The binder, a nanobody, covered a mostly helical patch on a DNA-binding transcriptional regulator from Lysobacter, a surface where charged side chains lay among hydrophobic ones.

Target sequence: MKRRHTDDEVEDSIAQLARAMLGLRTTQAMQAFLVDLCTPAELEAMTDRWRVVPLVAEGVPYREIHDRTLVSVTTIGRVARTFERGAGGYAAALAGSQPVASRESAA

Starting nanobody: EVQLVESGGGLVQTGDSLRLSCAASGSSGIIFAMAWFRQAPGKQRELVARVGIFGLTTYADFAKVRFTISRDTAKQTVYLQMSSLRPEDTAVYYCAVALSGDAYWGQGTQVTVSS

A model of the two together, with the target as the first chain:
């Protein structure tokens, strides 16, 4: 299978950012990085999506997710589609979010 | 457990202003968003305005010009300033606050705008 140079460059760009994030060892350091990296609107969108993810994984109806999170149905639908057909990142983050001290470095 | 105390509703005339307030107490976690919704008779409940933890405000199209949402983080209180009220603004207005995994909804306050 052939891959275009553009696809490889996109993957490398994402990997560079991901490696920077993996170098942060505390929740405080990661929070500071996200605040520096993102606009308030970007942070709002990302934290809204993350709050929705566990409820989507549990199969909660969209109207109930909206009522419990105050996140728009449009955003909930996008999270659900990504959970079903995305890269698997949401599922991985859920597994890693268990309350275990050794996992604090990922935060 | 969060307790919501709404105030400021009532009967007014077209063109009047009202300020709704909603104080949240008893929170044991981060409040990610505070919002006002409304529900007119026979209609679905709809967002009026939302303010998030990062200060970003979101307004329904009907509210963009005439309404302003604000929050006082120290008092955990959200306000809705409504100006140039019209009969179509008649509804029960609900305060809502979102915490991790759940939200709390007020009992609603009636706003009635007569011509």
């Amino acid at each position: 299978m052939k891959r275009r140079h553009t696809d490889d460059e996109v993957e490398d760009s994402i990997a560079q950012l991901a490696r920077a994030m993996l170098g942060l060892r505390t929740t405080q350091a990661m929070q500071a990085f996200l605040v520096d990296l993102c606009t308030p609107a970007e942070l709002e969108a990302m934290t809204d999506r993350w709050r929705v993810v566990p409820l989507v994984a549990e199969g909660v109806p969209y109207r109930e997710i909206h009522d419990r999170t105050l996140v728009s149905v449009t955003t909930i639908g996008r999270v659900a589609r990504t959970f079903e057909r995305g890269a698997g990142g949401y599922a991985a983050a859920l597994a890693g979010s268990q309350p275990v001290a050794s996992r604090e470095s990922a935060a | 457990e969060v307790q919501l105390v709404e105030s400021g509703g009532g009967l007014v005339q077209t063109g009047d202003s009202l300020r709704l307030s909603c104080a949240a107490s008893g929170s044991s976690g981060i409040i990610f968003a505070m919002a006002w919704f409304r529900q007119a008779p026979g209609k679905q409940r709809e967002l009026v305005a939302r303010v998030g933890i990062f200060g970003l405000t979101t307004y329904a199209d009907f509210a963009k010009v005439r309404f302003t949402i604000s929050r006082d983080t120290a008092k955990q209180t959200v306000y809705l300033q409504m100006s140039s009220l019209r009969p179509e603004d008649t509804a029960v207005y609900y305060c809502a606050v979102a915490l991790s995994g759940d939200a709390y909804w007020g009992q609603g306050t009636q706003v009635t705008v007569s011509s």

All structures and outcomes were computed, and none was measured by experiment. Numbering runs sequentially along each chain rather than following an antibody scheme.

In the starting design, which was the first lead, CDR2 covered the target from Pro40 to Asp48, while CDR3 and the framework met its His66 to Leu70. Below, edited residues always belong to the binder, and the residues they touched to the target.

## Step 1: Phe54→Leu/Ala103→Glu

Phe54 in CDR2 rested against the target's Pro40, Leu43, Glu44 and Thr47. Ala103 in CDR3 touched Arg68 and Leu70 and shared a backbone hydrogen bond with Arg68. Predicted binding strength shrank sharply. No reliable complex emerged; glutamate may have crowded alanine's small space, but the edits could not be separated.

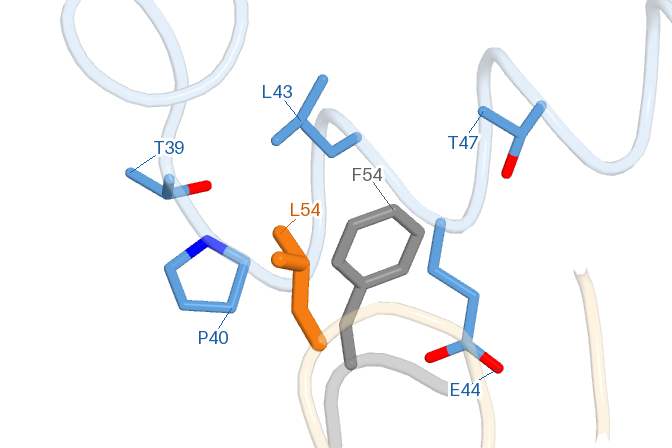
Phe54→Leu near the target's Thr39, Pro40, Leu43, Glu44 and Thr47, with the old side chain gray, the new one orange and target residues blue. In every panel, a dashed line is a polar contact in that particular model; the description keeps to bonds found in a majority of the models.

## Step 2: Phe32→Tyr/Asp102→Arg

Phe32 in CDR1 leaned on the target's Arg51, and Asp102 in CDR3 grazed Arg68. Against the current lead, the computed outcome was negative for binding. Both contacts survived, but the binder's Ala98 lost Thr69. A positive charge beside Arg68 may have been unwelcome.

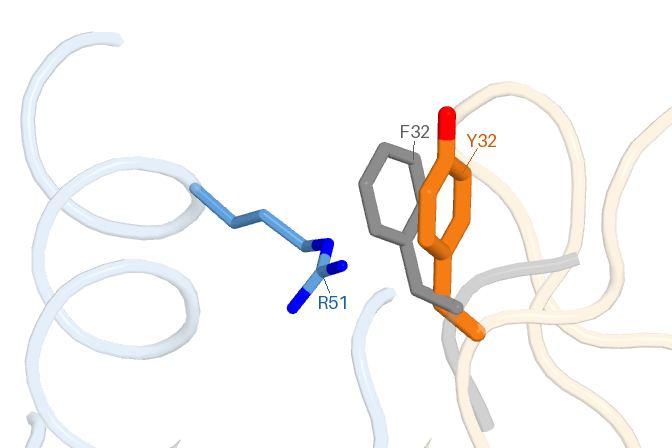
Phe32→Tyr beside the target's Arg51.

## Step 3: Phe32→Leu/Phe54→Tyr

These phenylalanines met the target's Arg51 and its Pro40 patch, respectively. The pair of edits presumably made the binder far inferior to the current lead. Its position on the target was uncertain. Tyrosine's extra hydroxyl might have fitted the patch poorly, though Leu32 could equally have contributed.

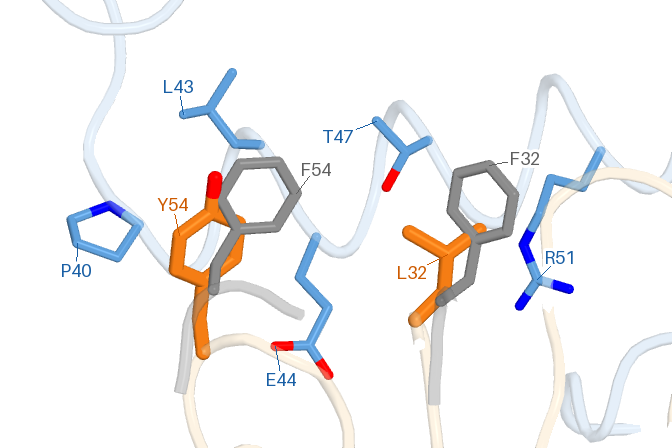
Phe54→Tyr and Phe32→Leu with the target's Pro40, Leu43, Glu44, Thr47 and Arg51.

## Step 4: Phe32→Met/Asp102→Tyr

Phe32 lay against the target's Arg51, while Asp102 only brushed Arg68. The variant was predicted to bind much less strongly than the current lead. Without a trustworthy structure, contacts offered no explanation.

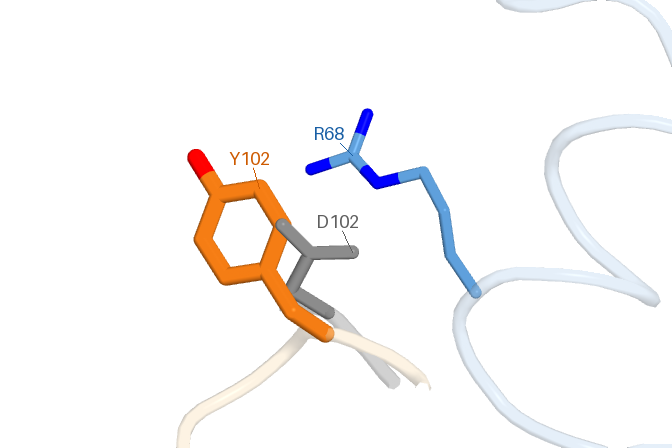
Asp102→Tyr beside the target's Arg68.

## Step 5: Leu56→Val

Leu56 in CDR2 touched the target's Ala41 and Glu44. The expected effect on affinity was beneficial. Valine kept both contacts and added Pro40, probably because a shorter side chain, branched near the backbone, nestled better against the helix. This variant became the current lead.

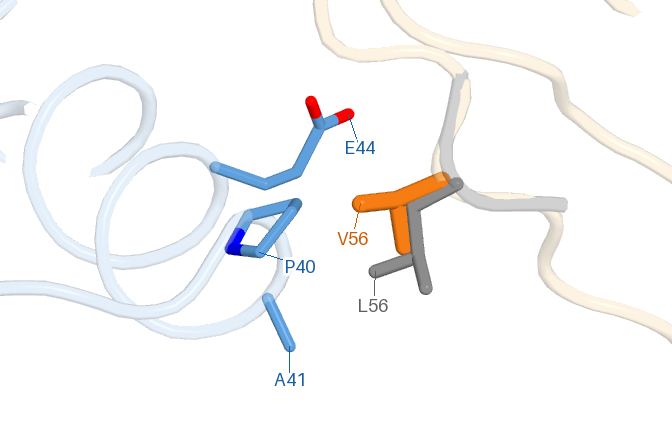
Leu56→Val with the target's Pro40, Ala41 and Glu44.

## Step 6: Val56→Leu/Ala98→Glu/Asp102→Ser

Val56 covered the target's Pro40, Ala41 and Glu44; in CDR3, Ala98 sat against Thr69 and Leu70, and Asp102 skimmed Arg68. Modelled binding strength fell steeply. No dependable arrangement was found. Restoring leucine undid the previous gain, but leucine had supported a complex before, so the CDR3 edits probably contributed.

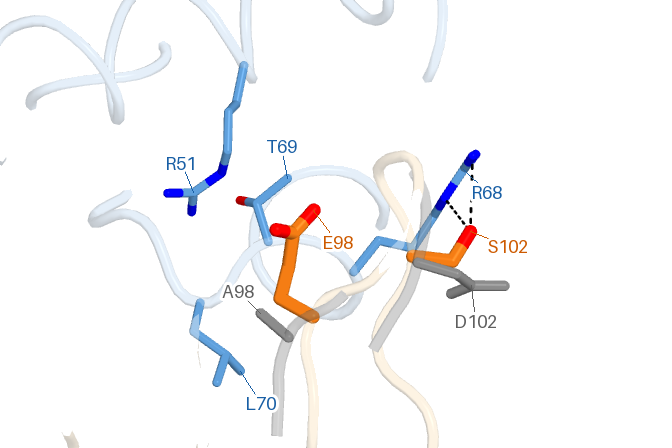
Ala98→Glu and Asp102→Ser with the target's Arg51, Arg68, Thr69 and Leu70.

## Step 7: Phe32→Gln/Ala103→Gly

Phe32 contacted the target's Arg51, while Ala103 touched Arg68 and Leu70 and bonded to Arg68's backbone. The computed comparison came out positive for binding, and both edits entered the current lead. Gln32 still met Arg51, and Gly103 kept only the backbone bond. The contacts did not explain the gain, although glycine may have eased the loop's fit.

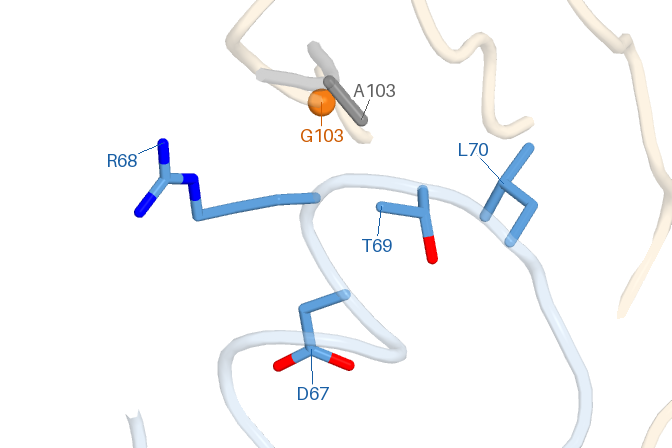
Ala103→Gly with the target's Asp67, Arg68, Thr69 and Leu70.

## Step 8: Phe54→Trp/Ala98→Phe/Leu99→Asn

Phe54 occupied the target's Pro40 patch, Ala98 adjoined Thr69 and Leu70, and Leu99 in CDR3 hardly reached Arg68. The resulting binder was presumably much inferior to the current lead. It could not be placed with confidence, perhaps because two contacting side chains had grown too bulky.

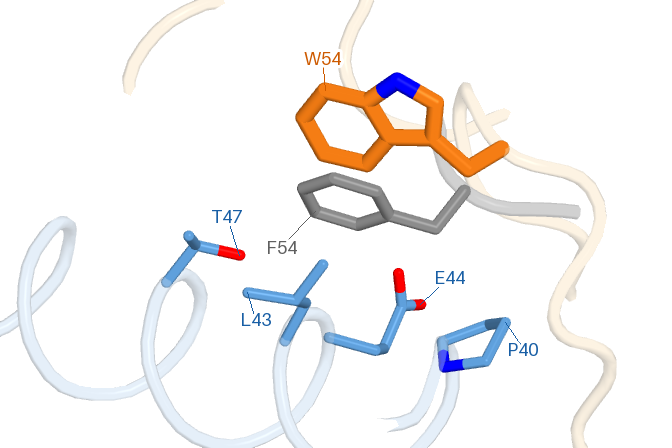
Phe54→Trp, laid onto the earlier design's pose, with the target's Pro40, Leu43, Glu44 and Thr47.

## Step 9: Ala98→Glu/Ser100→Leu/Asp102→Ser

In CDR3, Ala98 met the target's Thr69 and Leu70, Ser100 had no steady partner, and Asp102 grazed Arg68. This variant was modelled as binding far less strongly than the current lead. Yet Glu98 kept alanine's contacts and formed a salt bridge with Arg51, while Leu100 found no partner and Ser102 still grazed Arg68. Elsewhere, the binder's Arg50 gained contact with Leu70 and its Phe54 a backbone bond to Glu44, but its Trp105 lost Leu70. That shift, or an exposed leucine, may have outweighed the additions.

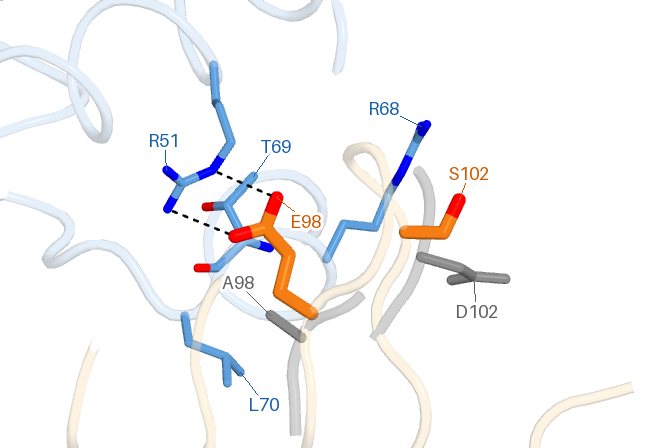
Ala98→Glu and Asp102→Ser amid the target's Arg51, Arg68, Thr69 and Leu70.

## Step 10: Met34→Arg/Arg50→Asn/Gly103→Asp

Met34 in CDR1 had no lasting target contact. Arg50 in CDR2 formed salt bridges with Glu44 and Asp48 and bonded to Leu70's backbone, despite lying near the like-charged Arg51. Gly103 bonded to Arg68's backbone. The expected effect on affinity was severely detrimental. No credible complex formed; neutral asparagine could not replace the salt bridges, though any of the edits might have been responsible.

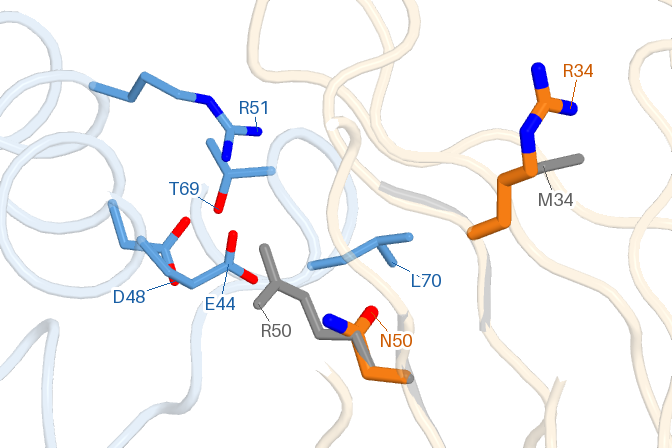
Arg50→Asn and Met34→Arg, laid onto the earlier design's pose, with the target's Glu44, Asp48, Arg51, Thr69 and Leu70.

## Step 11: Val56→Ile/Ala98→Glu/Asp102→Ser

Val56 touched the target's Pro40, Ala41 and Glu44, Ala98 touched Thr69 and Leu70, and Asp102 brushed Arg68. Predicted binding strength declined. All these contacts remained, and Glu98 again paired with Arg51. The binder's Gly52 and Phe54 gained backbone bonds to Glu44 and its Arg50 leaned on Leu70, but its Gly101 lost a backbone bond to Arg68. Accommodating glutamate may have displaced CDR3.

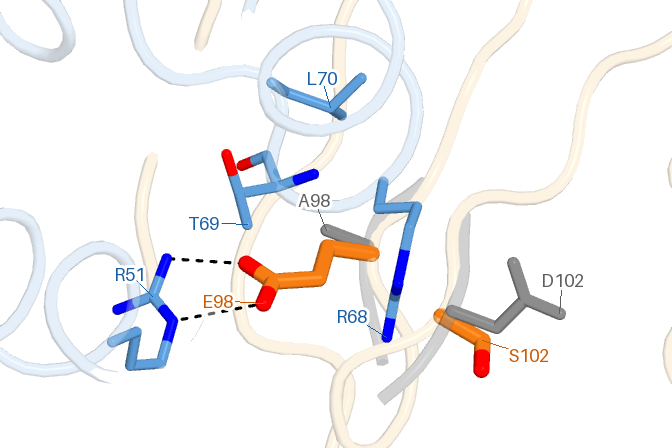
Ala98→Glu and Asp102→Ser shown against the target's Arg51, Arg68, Thr69 and Leu70.

## Step 12: Arg50→Asp

Arg50 bridged the target's Glu44 and Asp48 and bonded to Leu70's backbone. Relative to the current lead, the computed result was negative for binding. Asp50 lost those interactions and merely grazed Leu70, although the binder's Phe54 gained a backbone bond to Glu44. This lone edit suggested that the acidic pair preferred a long, positive partner.

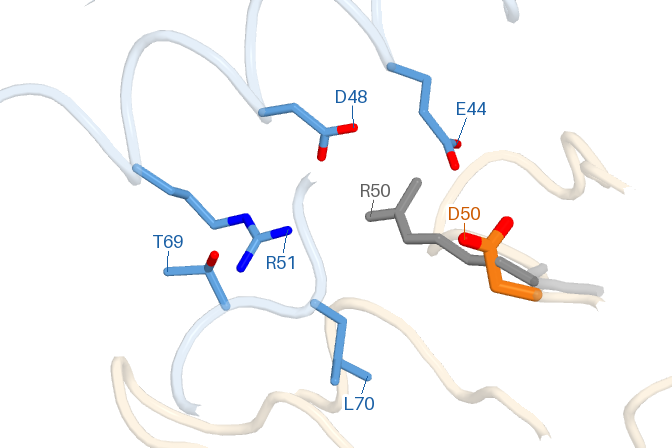
Arg50→Asp with the target's Glu44, Asp48, Arg51, Thr69 and Leu70.

## Step 13: Asp102→Thr

Asp102 made only glancing contact with the target's Arg68. The edit presumably left the binder on par with the current lead, which was retained. Threonine touched Arg68 just as lightly, so the negative charge apparently contributed little.

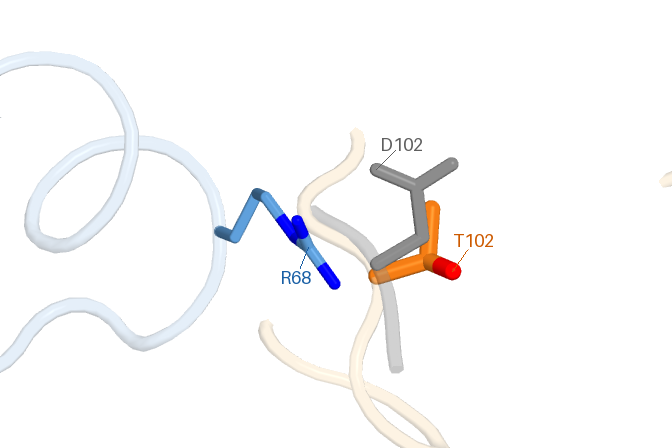
Asp102→Thr beside the target's Arg68.

## Step 14: Ile53→Lys/Phe54→Leu/Gly101→Ile

In CDR2, Ile53 skimmed the target's Glu44, and Phe54 covered Pro40, Leu43, Glu44 and Thr47. Gly101 in CDR3 offered a backbone bond to Arg68. The variant was predicted to bind more strongly than the current lead, and replaced it.

Leu54 gave up Thr47, but the backbones of the binder's Lys53, Leu54, Gly55 and Val56 all now bonded to Glu44, which lost its salt bridge with Arg50. Ile101 kept the Arg68 bond and reached the target's Leu55 and Thr69, while the binder's Ser100 gained a backbone bond to Arg51. Cradling an acid with backbone groups and burying more hydrophobic surface probably both helped, though no single edit could be credited.

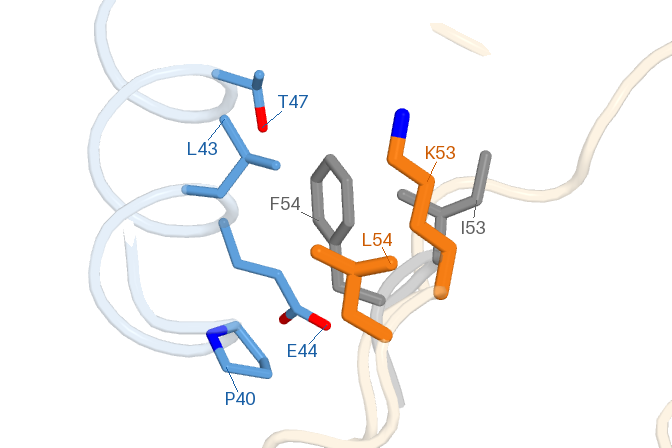
Phe54→Leu and Ile53→Lys with the target's Pro40, Leu43, Glu44 and Thr47.

## Step 15: Gln32→Phe/Ala98→Glu/Ser100→Leu

Gln32 rested on the target's Arg51, Ala98 on Thr69 and Leu70, and Ser100's backbone bonded to Arg51. The expected effect on affinity was strongly detrimental. The model gave no reliable placement, so the cause stayed open, though every variant carrying Glu98 had fared poorly.

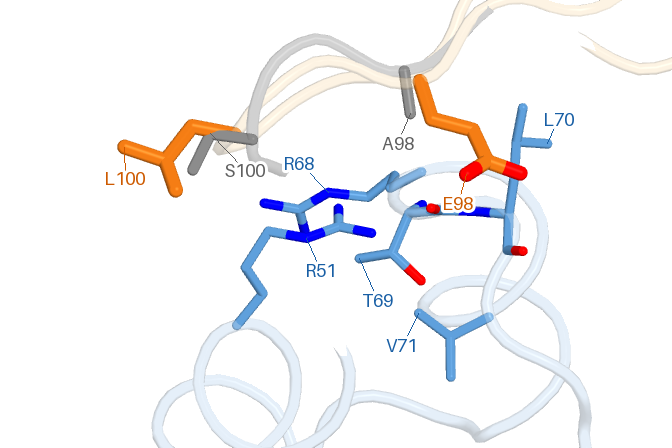
Ser100→Leu and Ala98→Glu, laid onto the earlier design's pose, with the target's Arg51, Arg68, Thr69, Leu70 and Val71.

## Step 16: Gly52→Pro/Gly55→Asn/Val56→Glu

In CDR2, Gly52 brushed the target's Glu44, Gly55 and Val56 bonded to it through their backbones, and Val56 also lay against Pro40, Ala41 and Glu44. Computed binding strength dropped greatly. Pro52 touched Glu44, but Asn55 had no steady contact, and Glu56 retained only Ala41 while placing its charge near Glu44. Repulsion and the loss of flexible glycines probably disrupted the cradle.

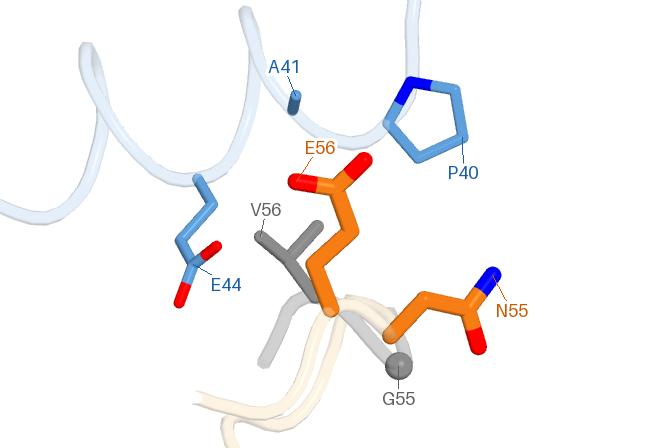
Val56→Glu and Gly55→Asn with the target's Pro40, Ala41 and Glu44.

## What the target wanted

The best design came from step 14 and carried Phe32→Gln/Ile53→Lys/Phe54→Leu/Leu56→Val/Gly101→Ile/Ala103→Gly. It had a confidently modelled interface and was predicted to bind far better than the start.

Final nanobody: EVQLVESGGGLVQTGDSLRLSCAASGSSGIIQAMAWFRQAPGKQRELVARVGKLGVTTYADFAKVRFTISRDTAKQTVYLQMSSLRPEDTAVYYCAVALSIDGYWGQGTQVTVSS

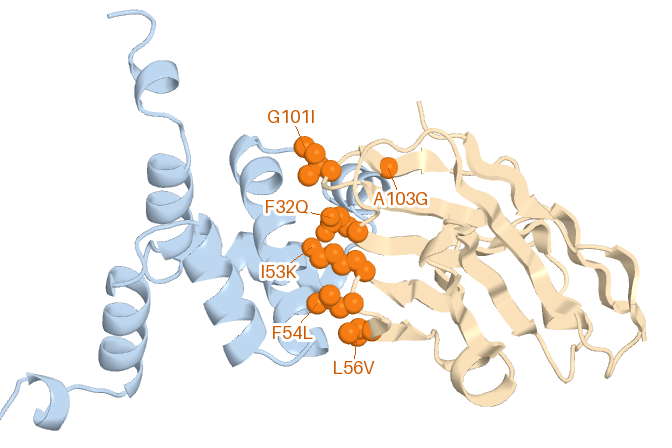
The final complex, with the target pale blue, the binder pale orange and side chains that differ from the start as orange spheres.

The predictions favored a CDR2 that wrapped the target's Glu44 in backbone hydrogen bonds, with moderate hydrophobic side chains, Leu54 and Val56, against the Pro40 patch and a positive Arg50 facing Asp48. In CDR3, they favored small residues at 98 and 103, a hydrophobic Ile101 against the target's Leu55 and Thr69, and backbone bonds to Arg68. Gln32 sufficed against Arg51, and position 102 accepted aspartate or threonine. In the binder's unedited framework, Phe37 met His66 and Leu70, while Arg45 and Trp105 held Asp67.

The predictions argued against losing the positive charge at binder position 50. Less certainly, since these edits came in groups, they disfavored acids at 56, 98 and 103, larger aromatics at 54, leucine at 100 and replacing the CDR2 glycines.